Variants of a minibinder against the flagellar motor switch protein FliN

Target, FliN from Rhodospirillaceae (possibly one domain of it): MASEPSTKDRKQAVYNVPVEIAVVLGKANLRVNQLLKLGRGAVVELERKTSEPVEIFANDILVARGEVVITEGDKIGVTLTELVKSYNQFR
Starting binder, 91 residues: SNPRLRISAKSDALLERAKAAVRRAALEFLGIDADEADESDLGPATLTYDLAERAWVATLGPPSPERAAEVGKPSLKVRLPGLSVEEVPDN

In silico complex, binder last:
Amino acid sequence: MASEPSTKDRKQAVYNVPVEIAVVLGKANLRVNQLLKLGRGAVVELERKTSEPVEIFANDILVARGEVVITEGDKIGVTLTELVKSYNQFR
Amino acid sequence: SNPRLRISAKSDALLERAKAAVRRAALEFLGIDADEADESDLGPATLTYDLAERAWVATLGPPSPERAAEVGKPSLKVRLPGLSVEEVPDN
């Protein structure tokens, strides 16, 4: 009878799955029906001005803002410029 | 000015596959029968480009506050695989 304690426990001892990070350039709001009509090469205008920082989310929670930068080899990176307050605004 | 992004796909088939995934997700999210889909409001979508994942993401929502209560879930994210991006100049 070899029910191991749990593969889950072993995974936790090695690694938890890391948080999901998203770096969002901005948002375009539309109706799903409009999205379904887009063709290749469609142009989408984001509601963020180029002078405004991009947003960084961890598990869908806004945690920071940053700027897009060009790094070595013309790679695109993000430099954090602001950490979002951790205070709960709902009291 | 606001950034403008072009949605790129290597083929029309990839684009249509991504759009079909959005349509299926919206119908399931809203509980709409496929037979009635063409005559239904499939609700809003917020389209974003995620630099970290280098992927387009559609965040689906209910079409009204009344439907939000019935759906019981505030939104649904749909990742649009096979689509990429290029920046569009501002002139």

FliN is part of the switch complex at the base of the bacterial flagellar motor. The structures and binding outcomes below were all computed, and none was measured in a laboratory.

The site on the target combines two strands, roughly Ile21 to Arg31 and Gly41 to Glu45, with a short helix from Val32 to Lys37 and the loops around them. Much of it is greasy: Val23, Leu25, Leu30, Leu35, Leu36 and Val44 all lie here. Positive charges sit among these residues, notably Arg31, Lys37, Arg40, Arg48 and Lys49. In the starting model, binder strand 1 (residues 4 to 7) paired with the target's Gly41 to Val44, and binder strand 2 (residues 44 to 50) paired with Leu25 to Leu30. Binder helix 1 lay against target residues Leu35 to Arg40. The starting design was the first running best.

Variant 1. The replacements were Ser11→Lys and Leu47→Lys. Ser11, in the loop before helix 1, came only lightly near the target's Arg40. Leu47, in the middle of strand 2, shared backbone hydrogen bonds with the target's Ala28. The variant was predicted to bind far more weakly, and the running best stayed as it was. The model gave no reliable placement for either lysine, so there were no new contacts to compare. A likely reason is charge: one lysine fell near a target arginine and the other in a greasy stretch, though the pair cannot be separated.

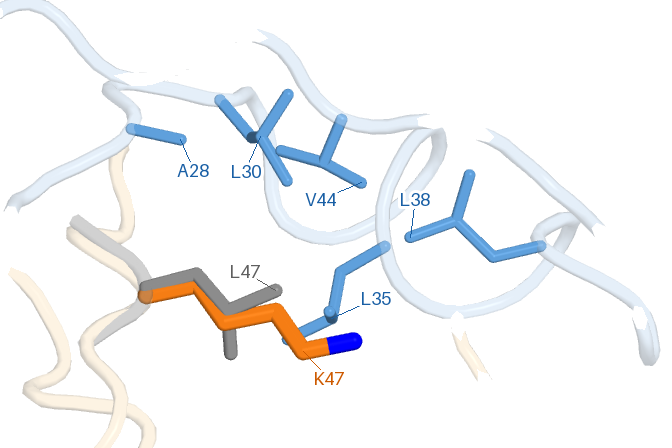
Close-up of Leu47→Lys, with the old side chain in gray, the new one in orange and target residues Ala28, Leu30, Leu35, Leu38 and Val44 in blue. The close-ups each come from a single predicted structure, whose polar contacts are dashed; the text goes by what most predictions agree on, which may be fewer bonds.

Variant 2. Val85→Ile was the only replacement. Val85, in strand 5, had no lasting contact with the target. The variant was predicted to bind about as tightly as the running best, which was kept. Ile85 came lightly near the target's Leu25, while binder Pro3 lost its packing against the target's Leu46. One extra carbon at the margin of the interface probably had little to act on.

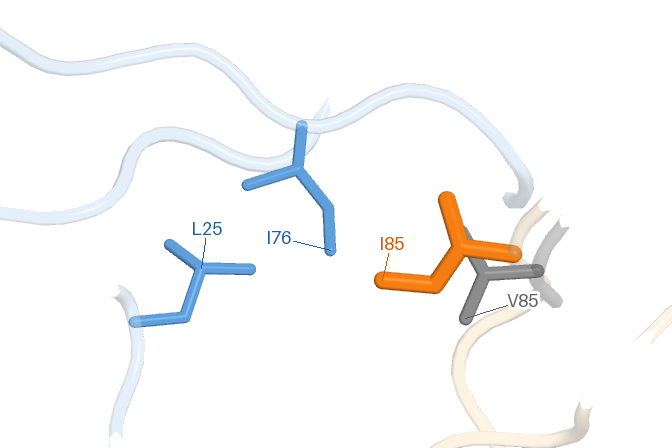
Close-up of Val85→Ile, with target residues Leu25 and Ile76.

Variant 3. Here Pro89→Glu was made alone, in the loop near the binder's C-terminus, where the proline had no steady target contact. Predicted binding was essentially unchanged, and the design was not carried forward. Glu89 made no steady contact either, which fits a position outside the working interface.

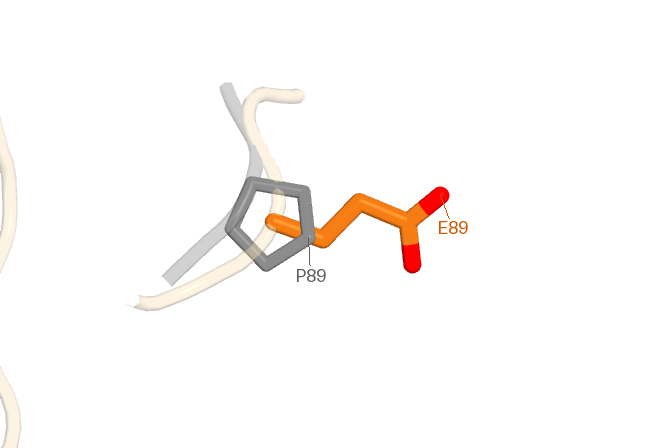
Close-up of Pro89→Glu, where no target residue is close enough to be drawn.

Variant 4. The single replacement was Ile7→Leu. Ile7, in strand 1, shared backbone hydrogen bonds with the target's Gly41 and Ala42, and its side chain packed against the target's Val44. The prediction was again level with the running best, which remained in place. Leu7 kept the backbone bonds but lost the steady packing on Val44, and binder Asp41 lost its salt bridge with the target's Arg31. Those losses might have suggested weaker binding, and the contacts do not explain why none was predicted.

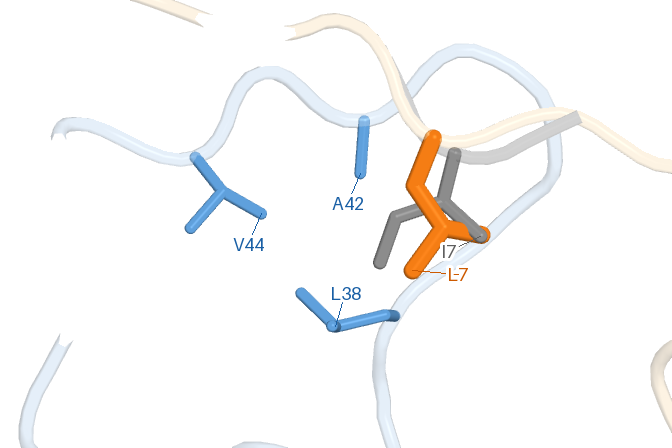
Close-up of Ile7→Leu, with target residues Leu38, Ala42 and Val44.

Variant 5. Four replacements came together: Leu5→Phe, Leu42→Lys, Tyr49→Ser and Leu51→Ile. Leu5 bonded through its backbone to the target's Val44 and packed on Leu46, while Leu42 packed on Val32. Tyr49 paired with the target's Leu25 through the backbone and covered it with its ring. Leu51 bonded to the backbone of Val23 and packed on Val23, Leu25 and Ile76. This variant was predicted to bind far more weakly and was dropped. None of the four new residues could be placed with confidence. Losing a large aromatic ring at 49 and gaining a charge at 42 are both plausible causes, but the set does not show which mattered.

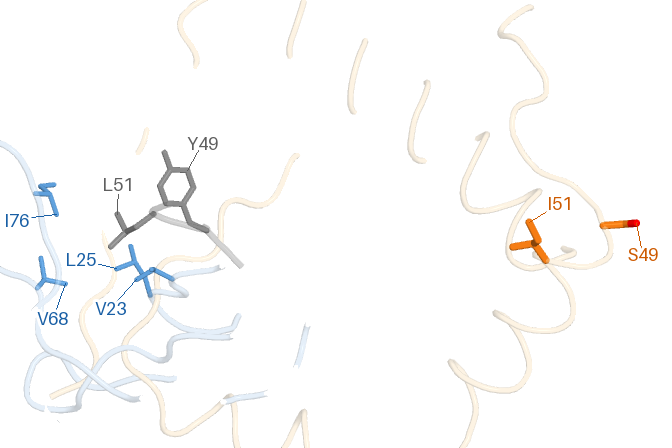
Close-up of Leu51→Ile and Tyr49→Ser, with the variant laid onto the earlier design's pose and target residues Val23, Leu25, Val68 and Ile76.

Variant 6. The replacements were Leu42→Ser and Ser84→Thr. Leu42, in the loop before strand 2, packed on the target's Val32; Ser84, in strand 5, had no steady contact. This variant was predicted to bind more tightly, and it became the running best. The side chain of Ser42 hydrogen-bonded to the backbone of the target's Val32 and Asn33 and packed on both. Ile7 now reached the target's Leu38, and Leu47 reached Leu30 and Leu35, although the bond between Asp41 and Arg31 was lost. Thr84 still touched nothing steadily. A small polar side chain probably suits exposed target backbone here, but the two replacements were not tested apart.

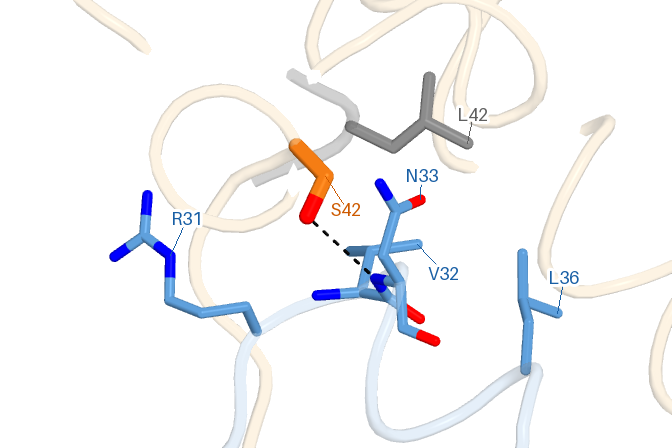
Close-up of Leu42→Ser, with target residues Arg31, Val32, Asn33 and Leu36.

Variant 7. Arg4→Lys, Lys10→Tyr, Asp50→Trp and Asp90→Lys were combined. Arg4 packed on the target's Val43 and Glu45, and Lys10 lightly met Arg40. Asp50, at the end of strand 2, packed on the target's Ala22 while its side chain hydrogen-bonded to the backbone of Val23. Asp90 had no steady contact. The combination was predicted to bind more weakly, so the running best stood. Lys4 kept the contacts of the arginine, and Trp50 still packed on Ala22 but lost the bond to Val23. Ser1 lost its backbone bonds to the target's Thr50, and Trp56 its packing on Val44. Tryptophan has no carboxylate to replace aspartate's, a likely contributor among four changes.

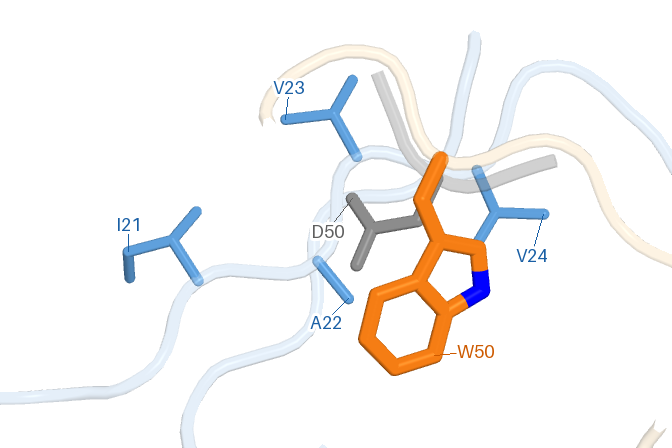
Close-up of Asp50→Trp, with target residues Ile21, Ala22, Val23 and Val24.

Variant 8. Trp56→Phe was paired with Asn91→Thr. Trp56, in strand 3, packed on the target's Val44, whereas Asn91, the last binder residue, had no steady contact. Weaker binding was predicted, and the variant was set aside. Phe56 no longer held a steady contact with the target, and Thr91 made none. The smaller ring probably left Val44 less covered.

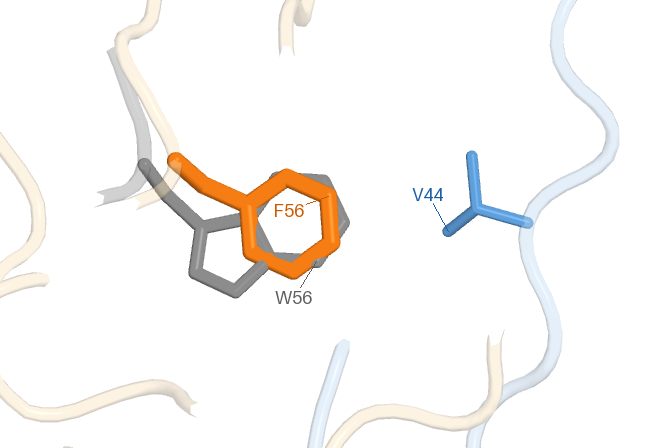
Close-up of Trp56→Phe, with target residue Val44.

Variant 9. The replacements were Arg6→Lys and Ala34→Asp. Arg6, in strand 1, packed on the target's Gly41 and Val43; Ala34, in the loop after helix 1, lightly met Val32, Asn33 and Leu36. The variant was predicted to bind more weakly, leaving the running best unchanged. Lys6 held on to Gly41 but not Val43, and Asp34 had no steady contact. Ala37 gained a backbone bond with the target's Asn33, while Ser42 lost its packing there and Ser1 lost one of its bonds to Thr50. The smaller lysine head group and the new charge near greasy residues may both have contributed.

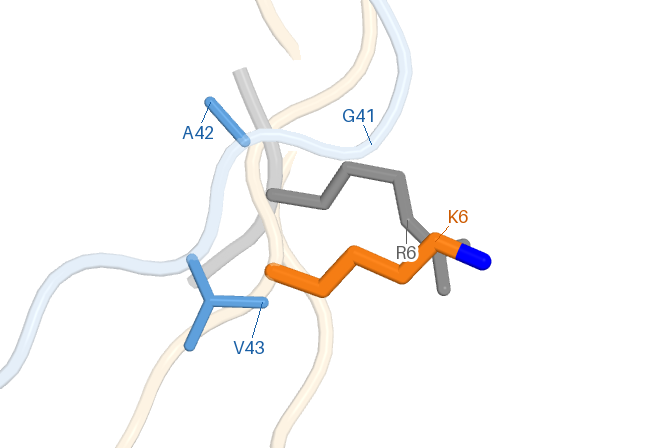
Close-up of Arg6→Lys, with target residues Gly41, Ala42 and Val43.

Variant 10. Ser1→Glu, Asp50→Glu, Ala52→Glu and Arg79→Ile were made together. Ser1 bonded to the target's Thr50 through its backbone, and Asp50 packed on Ala22 and bonded to the backbone of Val23. Ala52 packed on Val23, and Arg79, in strand 4, formed a salt bridge with the target's Glu20. The set was predicted to bind more weakly and was not kept. Glu1 preserved the bonds to Thr50. Glu50 kept Ala22 but lost the bond to Val23, Glu52 packed on Ile21 instead of Val23, and Ile79 made no steady contact. Isoleucine carries no charge to pair with Glu20, one probable cost among several.

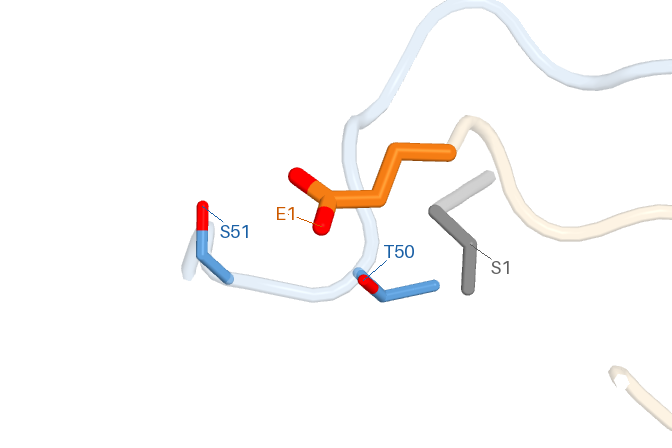
Close-up of Ser1→Glu, with target residues Thr50 and Ser51.

Variant 11. Ala45→Phe was joined by Leu51→Ile. Ala45, in strand 2, shared backbone hydrogen bonds with the target's Leu30, and Leu51 kept its backbone bond to Val23 and its packing on Val23, Leu25 and Ile76. Predicted binding was far weaker, and the running best remained. Neither new side chain had a trustworthy position. The much greater bulk of phenylalanine may have disturbed the strand pairing, but the effect of Ile51 cannot be separated from it.

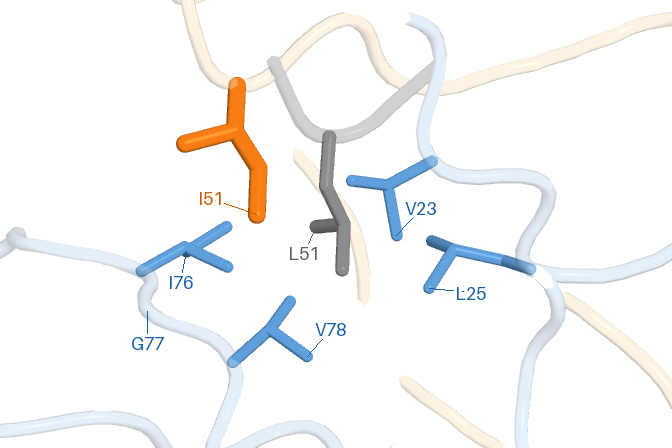
Close-up of Leu51→Ile, with target residues Val23, Leu25, Ile76, Gly77 and Val78.

Variant 12. The replacements were Arg4→Val and Leu60→Trp. Arg4 packed on the target's Val43 and Glu45, and Leu60, in strand 3, made slight contact with Val32. This pair was predicted to bind far more weakly and went no further. The interface could not be modelled reliably. Valine removes a positive charge beside the target's Glu45, which may have hurt, though the bulky Trp60 is an equally open suspect.

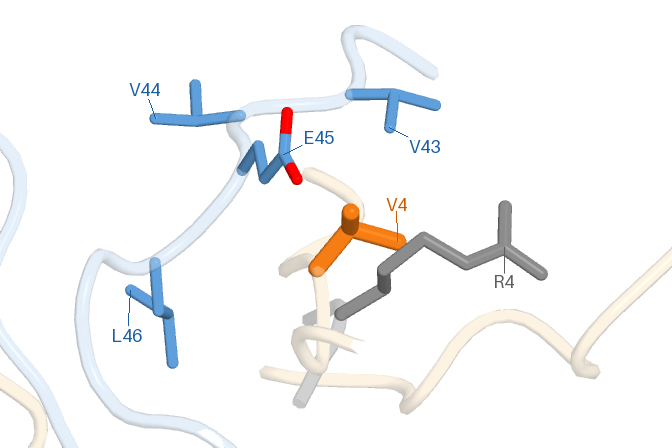
Close-up of Arg4→Val, with target residues Val43, Val44, Glu45 and Leu46.

Variant 13. Glu39→Phe and Pro44→Val were tested together. Glu39, in the loop before strand 2, packed on the target's Asn33 and Gln34 and formed a salt bridge with Lys37. Pro44, at the start of strand 2, lightly met Leu30, Arg31 and Val32. The variant was predicted to bind more weakly, and the running best was retained. Phe39 packed only on Gln34, and Val44 repeated the proline's light contacts. Ser1 lost its bonds to Thr50, and Ile7 its packing on Leu38. Phenylalanine has no charge to offer Lys37, which probably accounts for part of the loss.

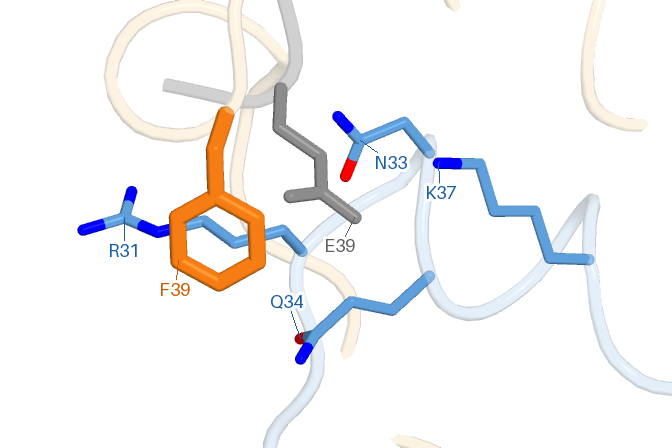
Close-up of Glu39→Phe, with target residues Arg31, Asn33, Gln34 and Lys37.

Variant 14. Pro3→Ala was made alone. Pro3, in the N-terminal loop, shared a backbone hydrogen bond with the target's Leu46 and packed on Arg48 and Thr50. The variant was predicted to bind more tightly and became the running best. Ala3 formed backbone bonds with both Leu46 and Arg48. Nearby, Asn2 gained a hydrogen bond to the target's Lys49; farther off, Glu39 packed on Arg31 and Leu51 on Gly77. Alanine's backbone is freer to hydrogen-bond than proline's, which probably helped.

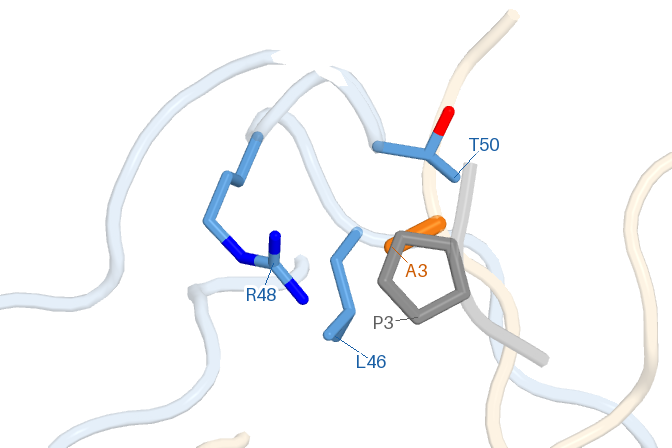
Close-up of Pro3→Ala, with target residues Leu46, Arg48 and Thr50.

Variant 15. Four replacements were combined: Ser8→Leu, Pro44→Tyr, Leu51→Ala and Val85→Ile. Ser8 had no steady contact, and Pro44 lightly met the target's Leu30, Arg31 and Val32. Leu51 bonded to the backbone of Val23 and packed on Val23, Leu25, Ile76 and Gly77, while Val85 lightly met Ile76. The set was predicted to bind more tightly and replaced the running best. Tyr44 hydrogen-bonded to Arg31 and packed on it. Ala51 kept everything except Gly77, Ile85 packed on the target's Ile70, and Leu8 stayed without steady contact. Tyr49 also gained packing on Ile76, and Lys10 a backbone bond to Arg40, while Leu47 lost Leu35 and Asp90 lost Thr50. Tyrosine's ring and hydroxyl suit an arginine neighbor, a plausible part of the gain, but no single replacement was isolated.

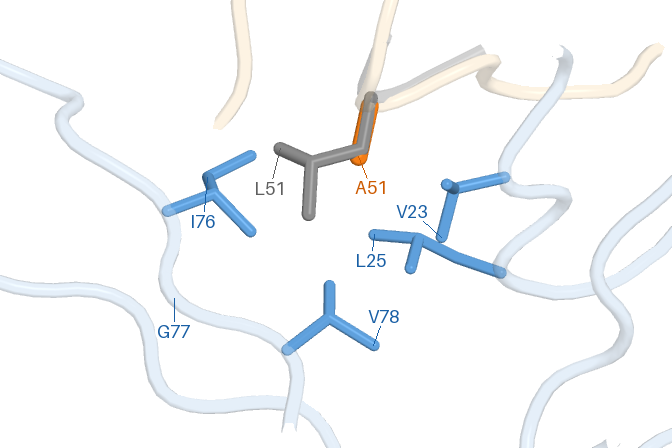
Close-up of Leu51→Ala, with target residues Val23, Leu25, Ile76, Gly77 and Val78.

Variant 16. The replacements were Arg23→Leu, Leu47→His, Leu60→Thr and Ile85→Arg. Arg23, in helix 1, packed on the target's Leu36. Leu47 paired with the backbone of Ala28 and packed on Leu30 and Val44, Leu60 lightly met Val32, and Ile85 packed on Ile70. The variant was predicted to bind far more weakly, and the running best held. No new residue had a dependable position. Polar or charged groups in place of greasy ones at 47 and 85 are likely culprits, though the four changes cannot be told apart.

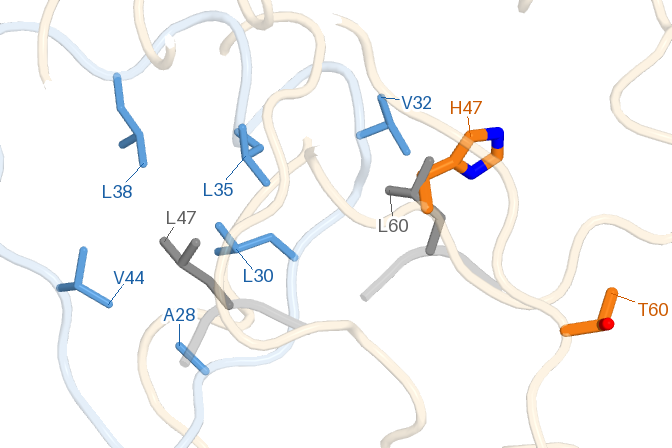
Close-up of Leu47→His and Leu60→Thr, with the variant laid onto the earlier design's pose and target residues Ala28, Leu30, Val32, Leu35, Leu38 and Val44.

The best design overall was therefore variant 15, predicted to bind far more tightly than the starting binder. It carried Pro3→Ala, Ser8→Leu, Leu42→Ser, Pro44→Tyr, Leu51→Ala, Ser84→Thr and Val85→Ile.

Best design: SNARLRILAKSDALLERAKAAVRRAALEFLGIDADEADESDSGYATLTYDAAERAWVATLGPPSPERAAEVGKPSLKVRLPGLTIEEVPDN

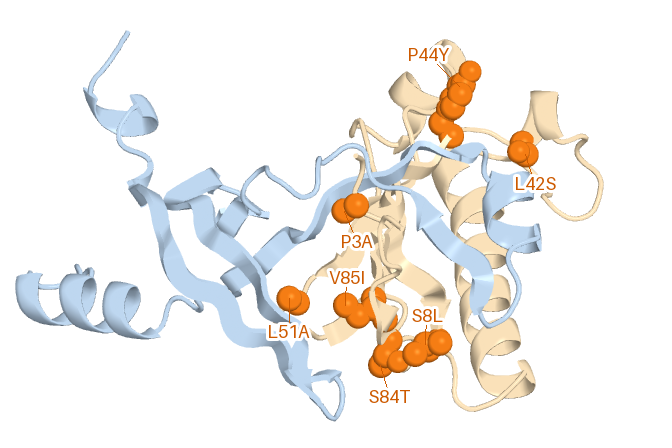
The whole final complex, with the target in pale blue, the binder in pale orange and the side chains that differ from the start as orange spheres.

What the predictions favor on this target is a binder that keeps its two edge strands paired and matches each side chain to its neighbors. Along strand 2, Leu47 and Tyr49 cover greasy target residues, and polar or charged replacements there appeared only in variants predicted to be far weaker. Asp50 is best kept: both tryptophan and glutamate lost its bond to Val23, each within a weaker group. Position 51 accepted a small alanine, while isoleucine appeared twice in far weaker combinations. Position 44 seems to favor tyrosine beside Arg31, and position 42 a small polar serine rather than lysine.

In strand 1, Arg4 and Arg6 look worth keeping, and Ile7 tolerated leucine. At position 3, alanine was favored over proline, the clearest lesson because that change was made alone. Glu39 suits Lys37, Trp56 covers Val44, and a greasy residue fits position 85, where isoleucine was neutral alone and arginine appeared in a far weaker set. Helix 1 adds Asp12 against Arg40 and Val22 against Leu35 and Leu36, contacts that were never tested by replacement. The main things to avoid are charge against the greasy strands, bulk where strands pair, and the loss of acidic partners for the target's positive residues. Most of this advice rests on combined replacements, so single changes would be needed to confirm it.